Substitutions in a minibinder against an ABM domain-containing protein

The target, an ABM domain-containing protein: MAIEIVIFRLQEEVTRADFLAAVDETTALLKTQTGFLSRTVSQAESGEWIDILTWESIEAAKAAAAVFQTDAAGKRFSAYLDPQLIQVFYTEAVVEASASK

The starting binder, 92 residues long: NMEGFTPEEREALLQALKRLRYYLAAKMKQKYRAVEDEELREFILSLLRRSLDAYADAIEDPEADYIEVMRYFIELYEQFKERVEEFEEEEQ

Backbone model:
Amino acid sequence: MAIEIVIFRLQEEVTRADFLAAVDETTALLKTQTGFLSRTVSQAESGEWIDILTWESIEAAKAAAAVFQTDAAGKRFSAYLDPQLIQVFYTEAVVEASASK
Amino acid sequence: NMEGFTPEEREALLQALKRLRYYLAAKMKQKYRAVEDEELREFILSLLRRSLDAYADAIEDPEADYIEVMRYFIELYEQFKERVEEFEEEEQ
């Protein structure tokens, strides 16, 4: 399992409503991608947004990122981010635990 | 108007459009952060939003006329400068 972590801030002119609509549209895109498992979008107290995605593999995550970059929804989402404040991590899950087991 | 451009020229215009928007928006944001007057702040935000929407529409559309979009960014920036000058003169 791969975990993709994106940390960013929005451009000042972007409303929360417009951003969340872009999240919904890109989630619909991501659900069509091979190996997509989950997406959680949260905001830290400091104001940064954190987009956490899980994939079956790093290869699946990177293939989906390529599609995201060319898709109209992905381009609009990306336009809302401050380009100077984006951090991306691709990681491999080492330990997985859940309360349900 | 983009029919006369090669793919390489079109890509160069897209990069110029991105740089222009970034530069002009940064100038407006700098003023926005410095101003306390709510009416001027909301006016600057409205220009920034229109600029961002036009930018997003342009990068989404393979048929977009990048030169016309850049002209629109400059037009918005001229409105910004005019309003700021009027505001500062009223404070004199």

The site combines an acidic stretch of the target (Q11, E12, E13 and nearby D18) with a helical surface (A72, K75, R76, A79, Y80) and the loop after it. From the binder's first helix, R21, K29 and R33 form salt bridges with the target glutamates. On its second helix, L45, L48, R49 and L52 gather around target E13, while Y55, D57, I59 and E60 meet the helical surface.

All structures and binding outcomes here are computed by a model, and none has been measured. Each trial alters the parent sequence, meaning the best binder so far. Residues are the binder's unless marked as the target's.

Problem 1. What follows from R to Q at position 21, Y to G at 55, A to M at 56 and I to V at 59?

Solution. The set is expected to hurt. R21 bonds to target Q11 and E13 in the parent, and Y55 rests on target A79. The variant cannot be placed reliably, so the loss of these contacts is only a plausible cause.

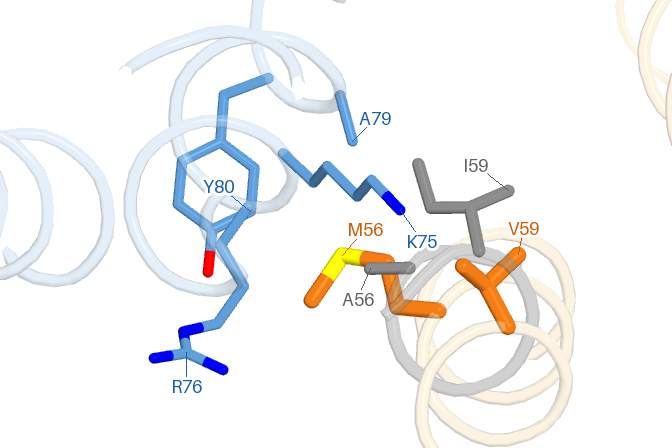
A to M at 56 and I to V at 59 near target K75, R76 and A79, with old side chains gray, new ones orange and target residues blue. Only one of the repeated predictions is pictured each time, with dashes for its possible hydrogen bonds; some don't hold up in repeat predictions, and the text doesn't count them.

Problem 2. How about K to E at position 29, Y to M at 32 and L to A at 52?

Solution. These are predicted to destabilize the complex greatly, and no dependable pose emerges. An acid replacing K29 may repel its partner, target E13, while alanine probably cannot span target E13, A79 and Y80 as L52 does.

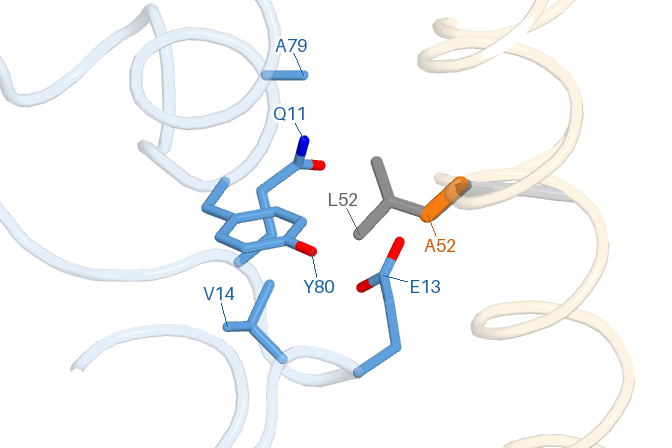
L to A at 52, overlaid on the parent's pose, with target E13, A79 and Y80.

Problem 3. What do R to F at position 21, A to R at 56 and E to D at 60 do?

Solution. Together they are expected to hurt badly. Phenylalanine cannot make R21's polar bonds, and position 60's link to target R76 may shift, but without a trustworthy structure the blame stays unassigned.

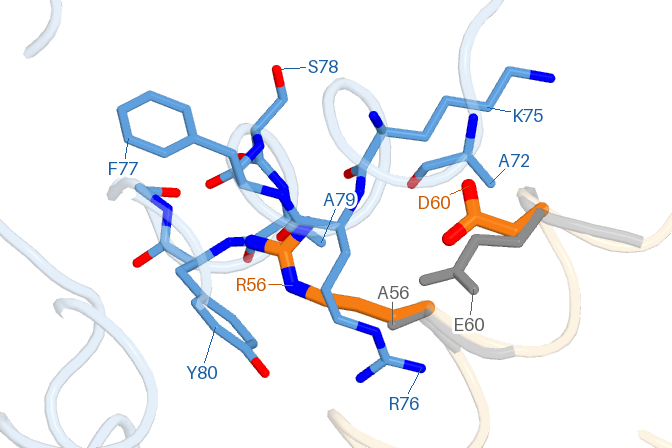
E to D at 60 and A to R at 56, overlaid on the parent's pose, with target R76 and Y80.

Problem 4. And R to Y at position 21, L to K at 52, I to E at 59 and E to A at 60?

Solution. Strong destabilization is predicted, with the pose uncertain. The substitutions remove side chains that bridge to target E13 and R76 and put charges at two hydrophobic contacts, any of which could matter.

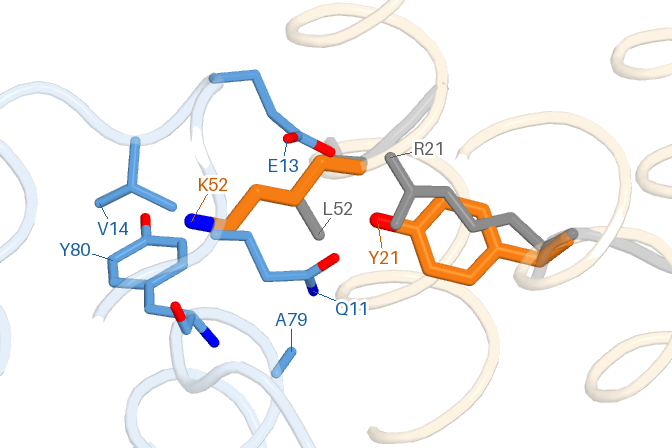
L to K at 52 and R to Y at 21, overlaid on the parent's pose, with target Q11, E13 and Y80.

Problem 5. What comes of K to R at position 29, A to R at 56 and Y to I at 66?

Solution. This is predicted to stabilize the complex, and it becomes the parent sequence. R29 bridges to both target E12 and E13, where lysine paired only with E13. Whereas A56 hardly reached the target, R56 pairs with target D18 and hydrogen-bonds to target Y80. Arginine's long reach and broad charged tip seem to suit these acids, though no substitution is tested alone. Position 66 makes no lasting contact.

Elsewhere, E11 and R33 gain salt bridges to target K75 and D82 respectively, while D57 loses its bridge to target R76.

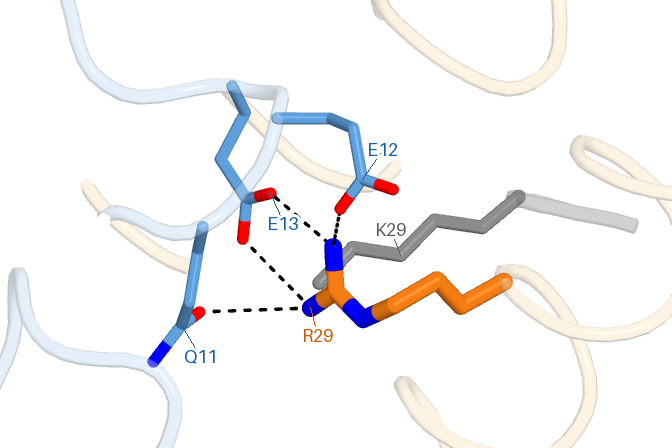
K to R at 29 with target Q11, E12 and E13.

Problem 6. Where do F to Y at position 5, Y to Q at 22, A to G at 25 and E to D at 60 lead?

Solution. They are expected to help, and all four carry forward. Q22 stays against target P83 but gives up tyrosine's hydrogen bond to target Q84, D60 keeps the bridge to target R76, and positions 5 and 25 lie off the interface. R21 gains a hydrogen bond to the backbone of target A79, perhaps outweighing the contacts that R29 loses with target Q11 and L52 with target A79.

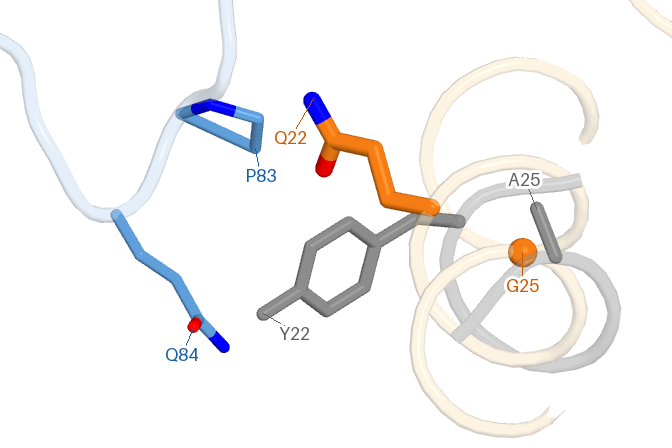
Y to Q at 22 and A to G at 25 with target P83 and Q84.

Problem 7. What of R to F at position 29, R to E at 49, Y to F at 55 and I to V at 59?

Solution. The combination is expected to hurt severely. Its placement is unresolved, but it removes two arginines that between them engage target E12, E13 and D18, suggesting a spoiled charge match.

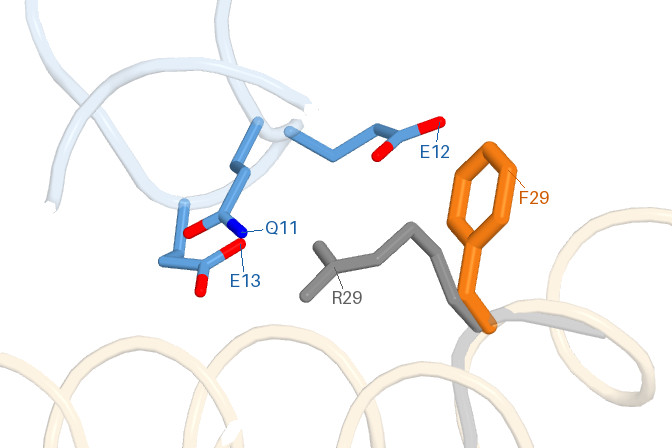
R to F at 29, overlaid on the parent's pose, with target Q11, E12 and E13.

Problem 8. How do Q to F at position 22, L to H at 45 and R to Y at 49 fare?

Solution. The prediction is a much less stable complex with no settled pose. L45 lies against target E12 and E13, and R49 holds the target's E13 backbone and D18. Rigid rings may fit poorly here, and tyrosine supplies no positive charge.

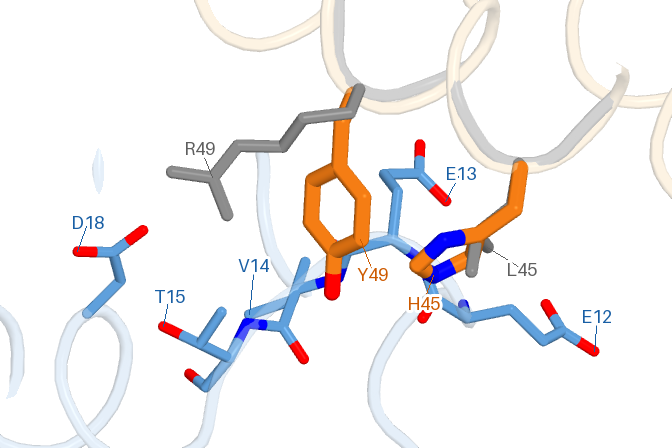
R to Y at 49 and L to H at 45, overlaid on the parent's pose, with target E12, E13 and D18.

Problem 9. What happens with L to A at position 14, R to K at 21 and L to Q at 52?

Solution. They are predicted to destabilize the complex sharply, leaving its geometry in doubt. Lysine keeps the charge but may not reach target Q11, E13 and A79 at once, and glutamine makes L52's hydrophobic contact polar. L14 only grazes target K75.

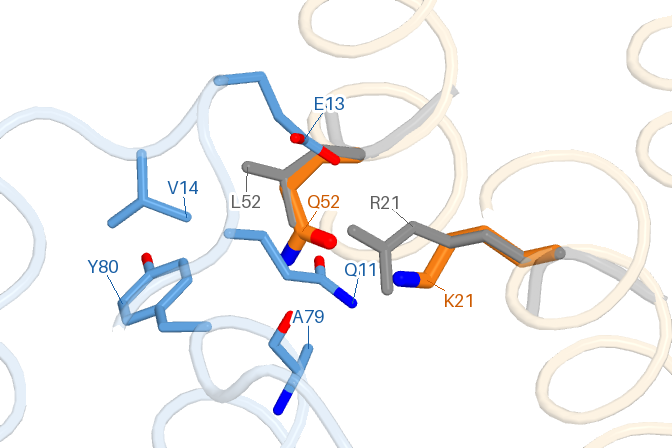
R to K at 21 and L to Q at 52, overlaid on the parent's pose, with target Q11, E13 and A79.

Problem 10. What about R to N at position 49, L to I at 52, Y to W at 55 and I to Y at 59?

Solution. These are expected to hurt greatly. No reliable structure shows why, but asparagine cannot replace the salt bridge to target D18, and three reshaped side chains may sit badly on the target helix.

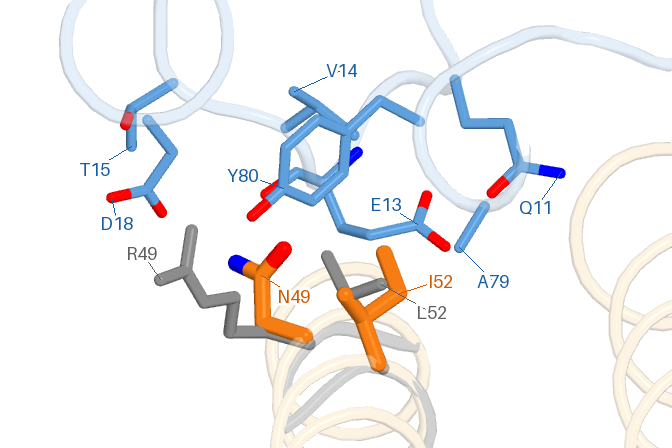
R to N at 49 and L to I at 52, overlaid on the parent's pose, with target E13, D18 and Y80.

Problem 11. What results from L to A at position 13, Y to A at 23, R to D at 71 and E to K at 85?

Solution. Stabilization is predicted, making this the parent sequence. None of these positions holds a target contact before or after, so the contacts do not explain the gain.

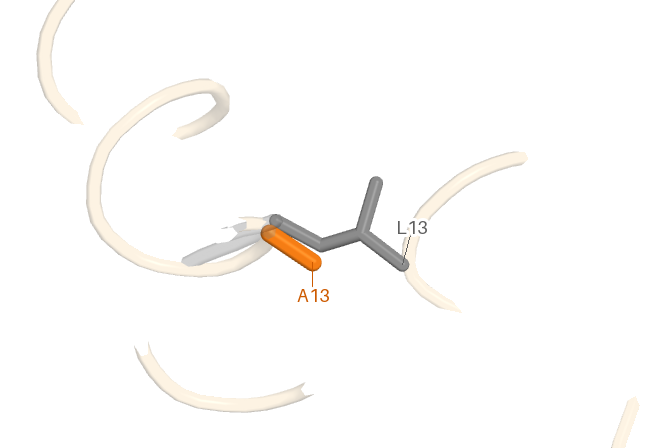
L to A at 13, with no target residue close enough to draw.

Problem 12. How does the binder respond to Q to Y at position 22, A to K at 23, R to K at 29 and R to V at 56?

Solution. The substitutions are expected to hurt. Y22 regains its hydrogen bond to target Q84, and K23 stays clear. However, K29 lacks the bridge to target E12, and V56 touches target R76 in place of D18 and Y80. These losses, with R21's lost bond to target A79, probably dominate.

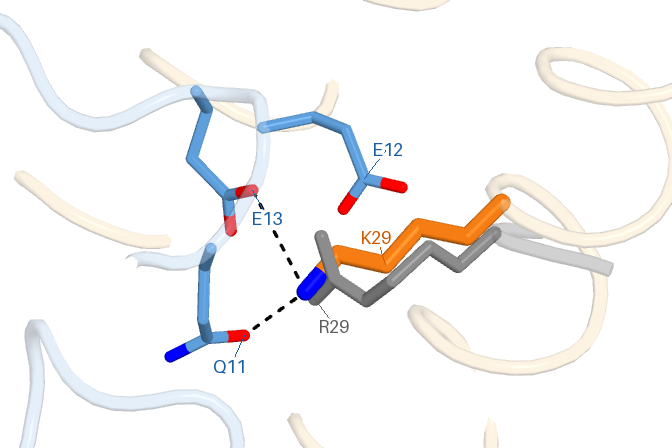
R to K at 29 with target Q11, E12 and E13.

Problem 13. And K to N at position 18, I to F at 67 and F to H at 87?

Solution. Predicted stability is essentially unchanged, so the parent sequence stays. Neither the old nor the new side chains engage the target steadily.

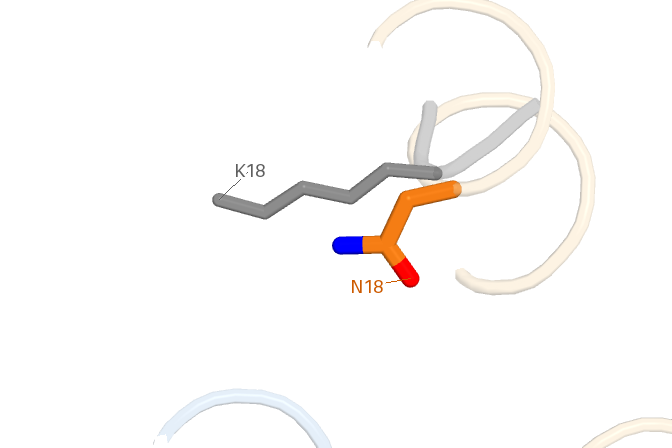
K to N at 18, with no target residue close enough to draw.

Problem 14. What follows from E to Q at position 11, Q to V at 22, R to L at 56 and I to Y at 59?

Solution. A large destabilization is predicted. Q11 drops the bridge to target K75, L56 loses target D18 and Y80, Y59 keeps target K75 but not A72, and V22 makes no lasting contact. Losing two salt bridges likely contributes.

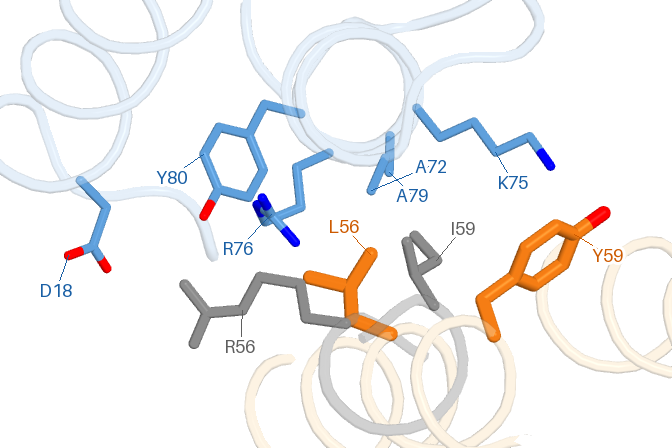
R to L at 56 and I to Y at 59 with target D18, K75, R76 and Y80.

Problem 15. What do R to F at position 21, E to R at 42 and F to I at 73 bring?

Solution. They are expected to hurt badly. F21 merely brushes target A79, abandoning arginine's bonds to target Q11, E13 and A79, and R29 loses its bridge to target E12. Position 21 is the natural suspect, although the other two, off the interface, could affect the fold.

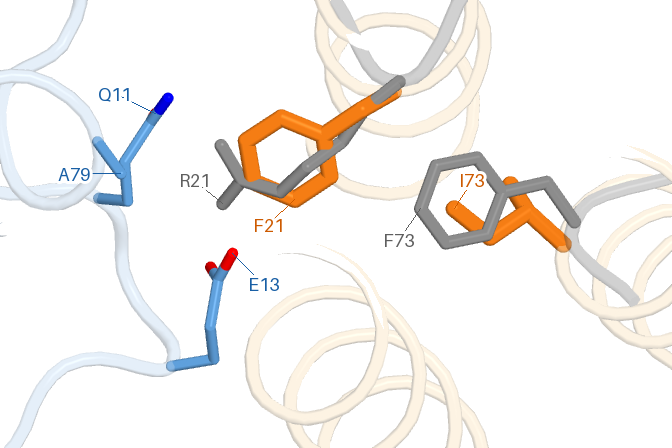
R to F at 21 and F to I at 73 with target Q11, E13 and A79.

Problem 16. How about R to H at position 49, R to N at 56, I to W at 59 and D to E at 60?

Solution. This set is predicted to destabilize the complex severely. Both arginines that pair with target D18 disappear, a likely cause, though no credible pose confirms it.

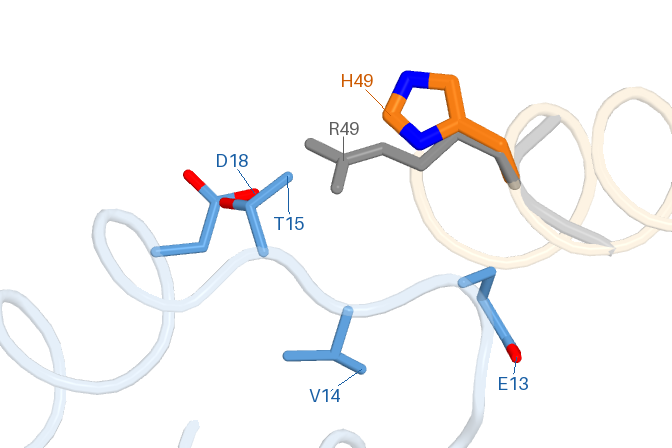
R to H at 49, overlaid on the parent's pose, with target E13 and D18.

Problem 17. What comes of R to A at position 19, R to F at 21 and F to I at 73?

Solution. The trio is expected to hurt greatly, and its pose is unclear. R19 has no steady target partner, so suspicion falls on the loss of R21's bonds. Still, I73 accompanies F21 just as in trial 15 and may share the blame.

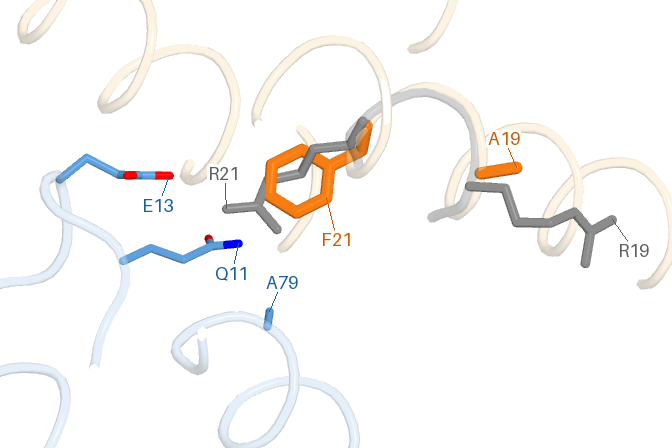
R to F at 21 and R to A at 19, overlaid on the parent's pose, with target Q11, E13 and A79.

The best design combines trials 5, 6 and 11 and is predicted to form a far more stable complex than the start, with a confidently modelled interface: NMEGYTPEEREAALQALKRLRQALGAKMRQKYRAVEDEELREFILSLLRRSLDAYRDAIDDPEADIIEVMDYFIELYEQFKERVKEFEEEEQ

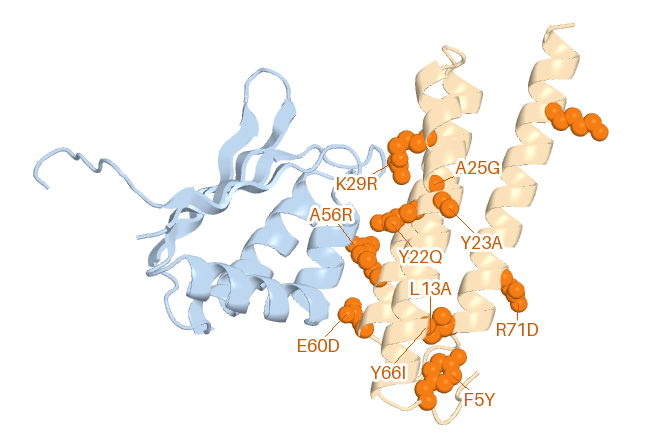
The final complex, with the target pale blue, the binder pale orange and side chains that differ from the start as orange spheres.

The predictions favor arginines facing the target's acids: R21 for target Q11, E13 and the A79 backbone, R29 for target E12 and E13, R33 for target E12 and D82, and R49 and R56 for target D18. Acidic E11 and D60 complement target K75 and R76. Leucines 45, 48 and 52 supply hydrophobic packing around target E13, tyrosines 32 and 55 cover target E12 and A79, and I59 meets target A72 and K75.

They disfavor sets that replace the arginines at 21, 29, 49 or 56, even with lysine where that is tried, or that alter L52 or I59. Because substitutions always come in groups, each preference at a single position remains an inference.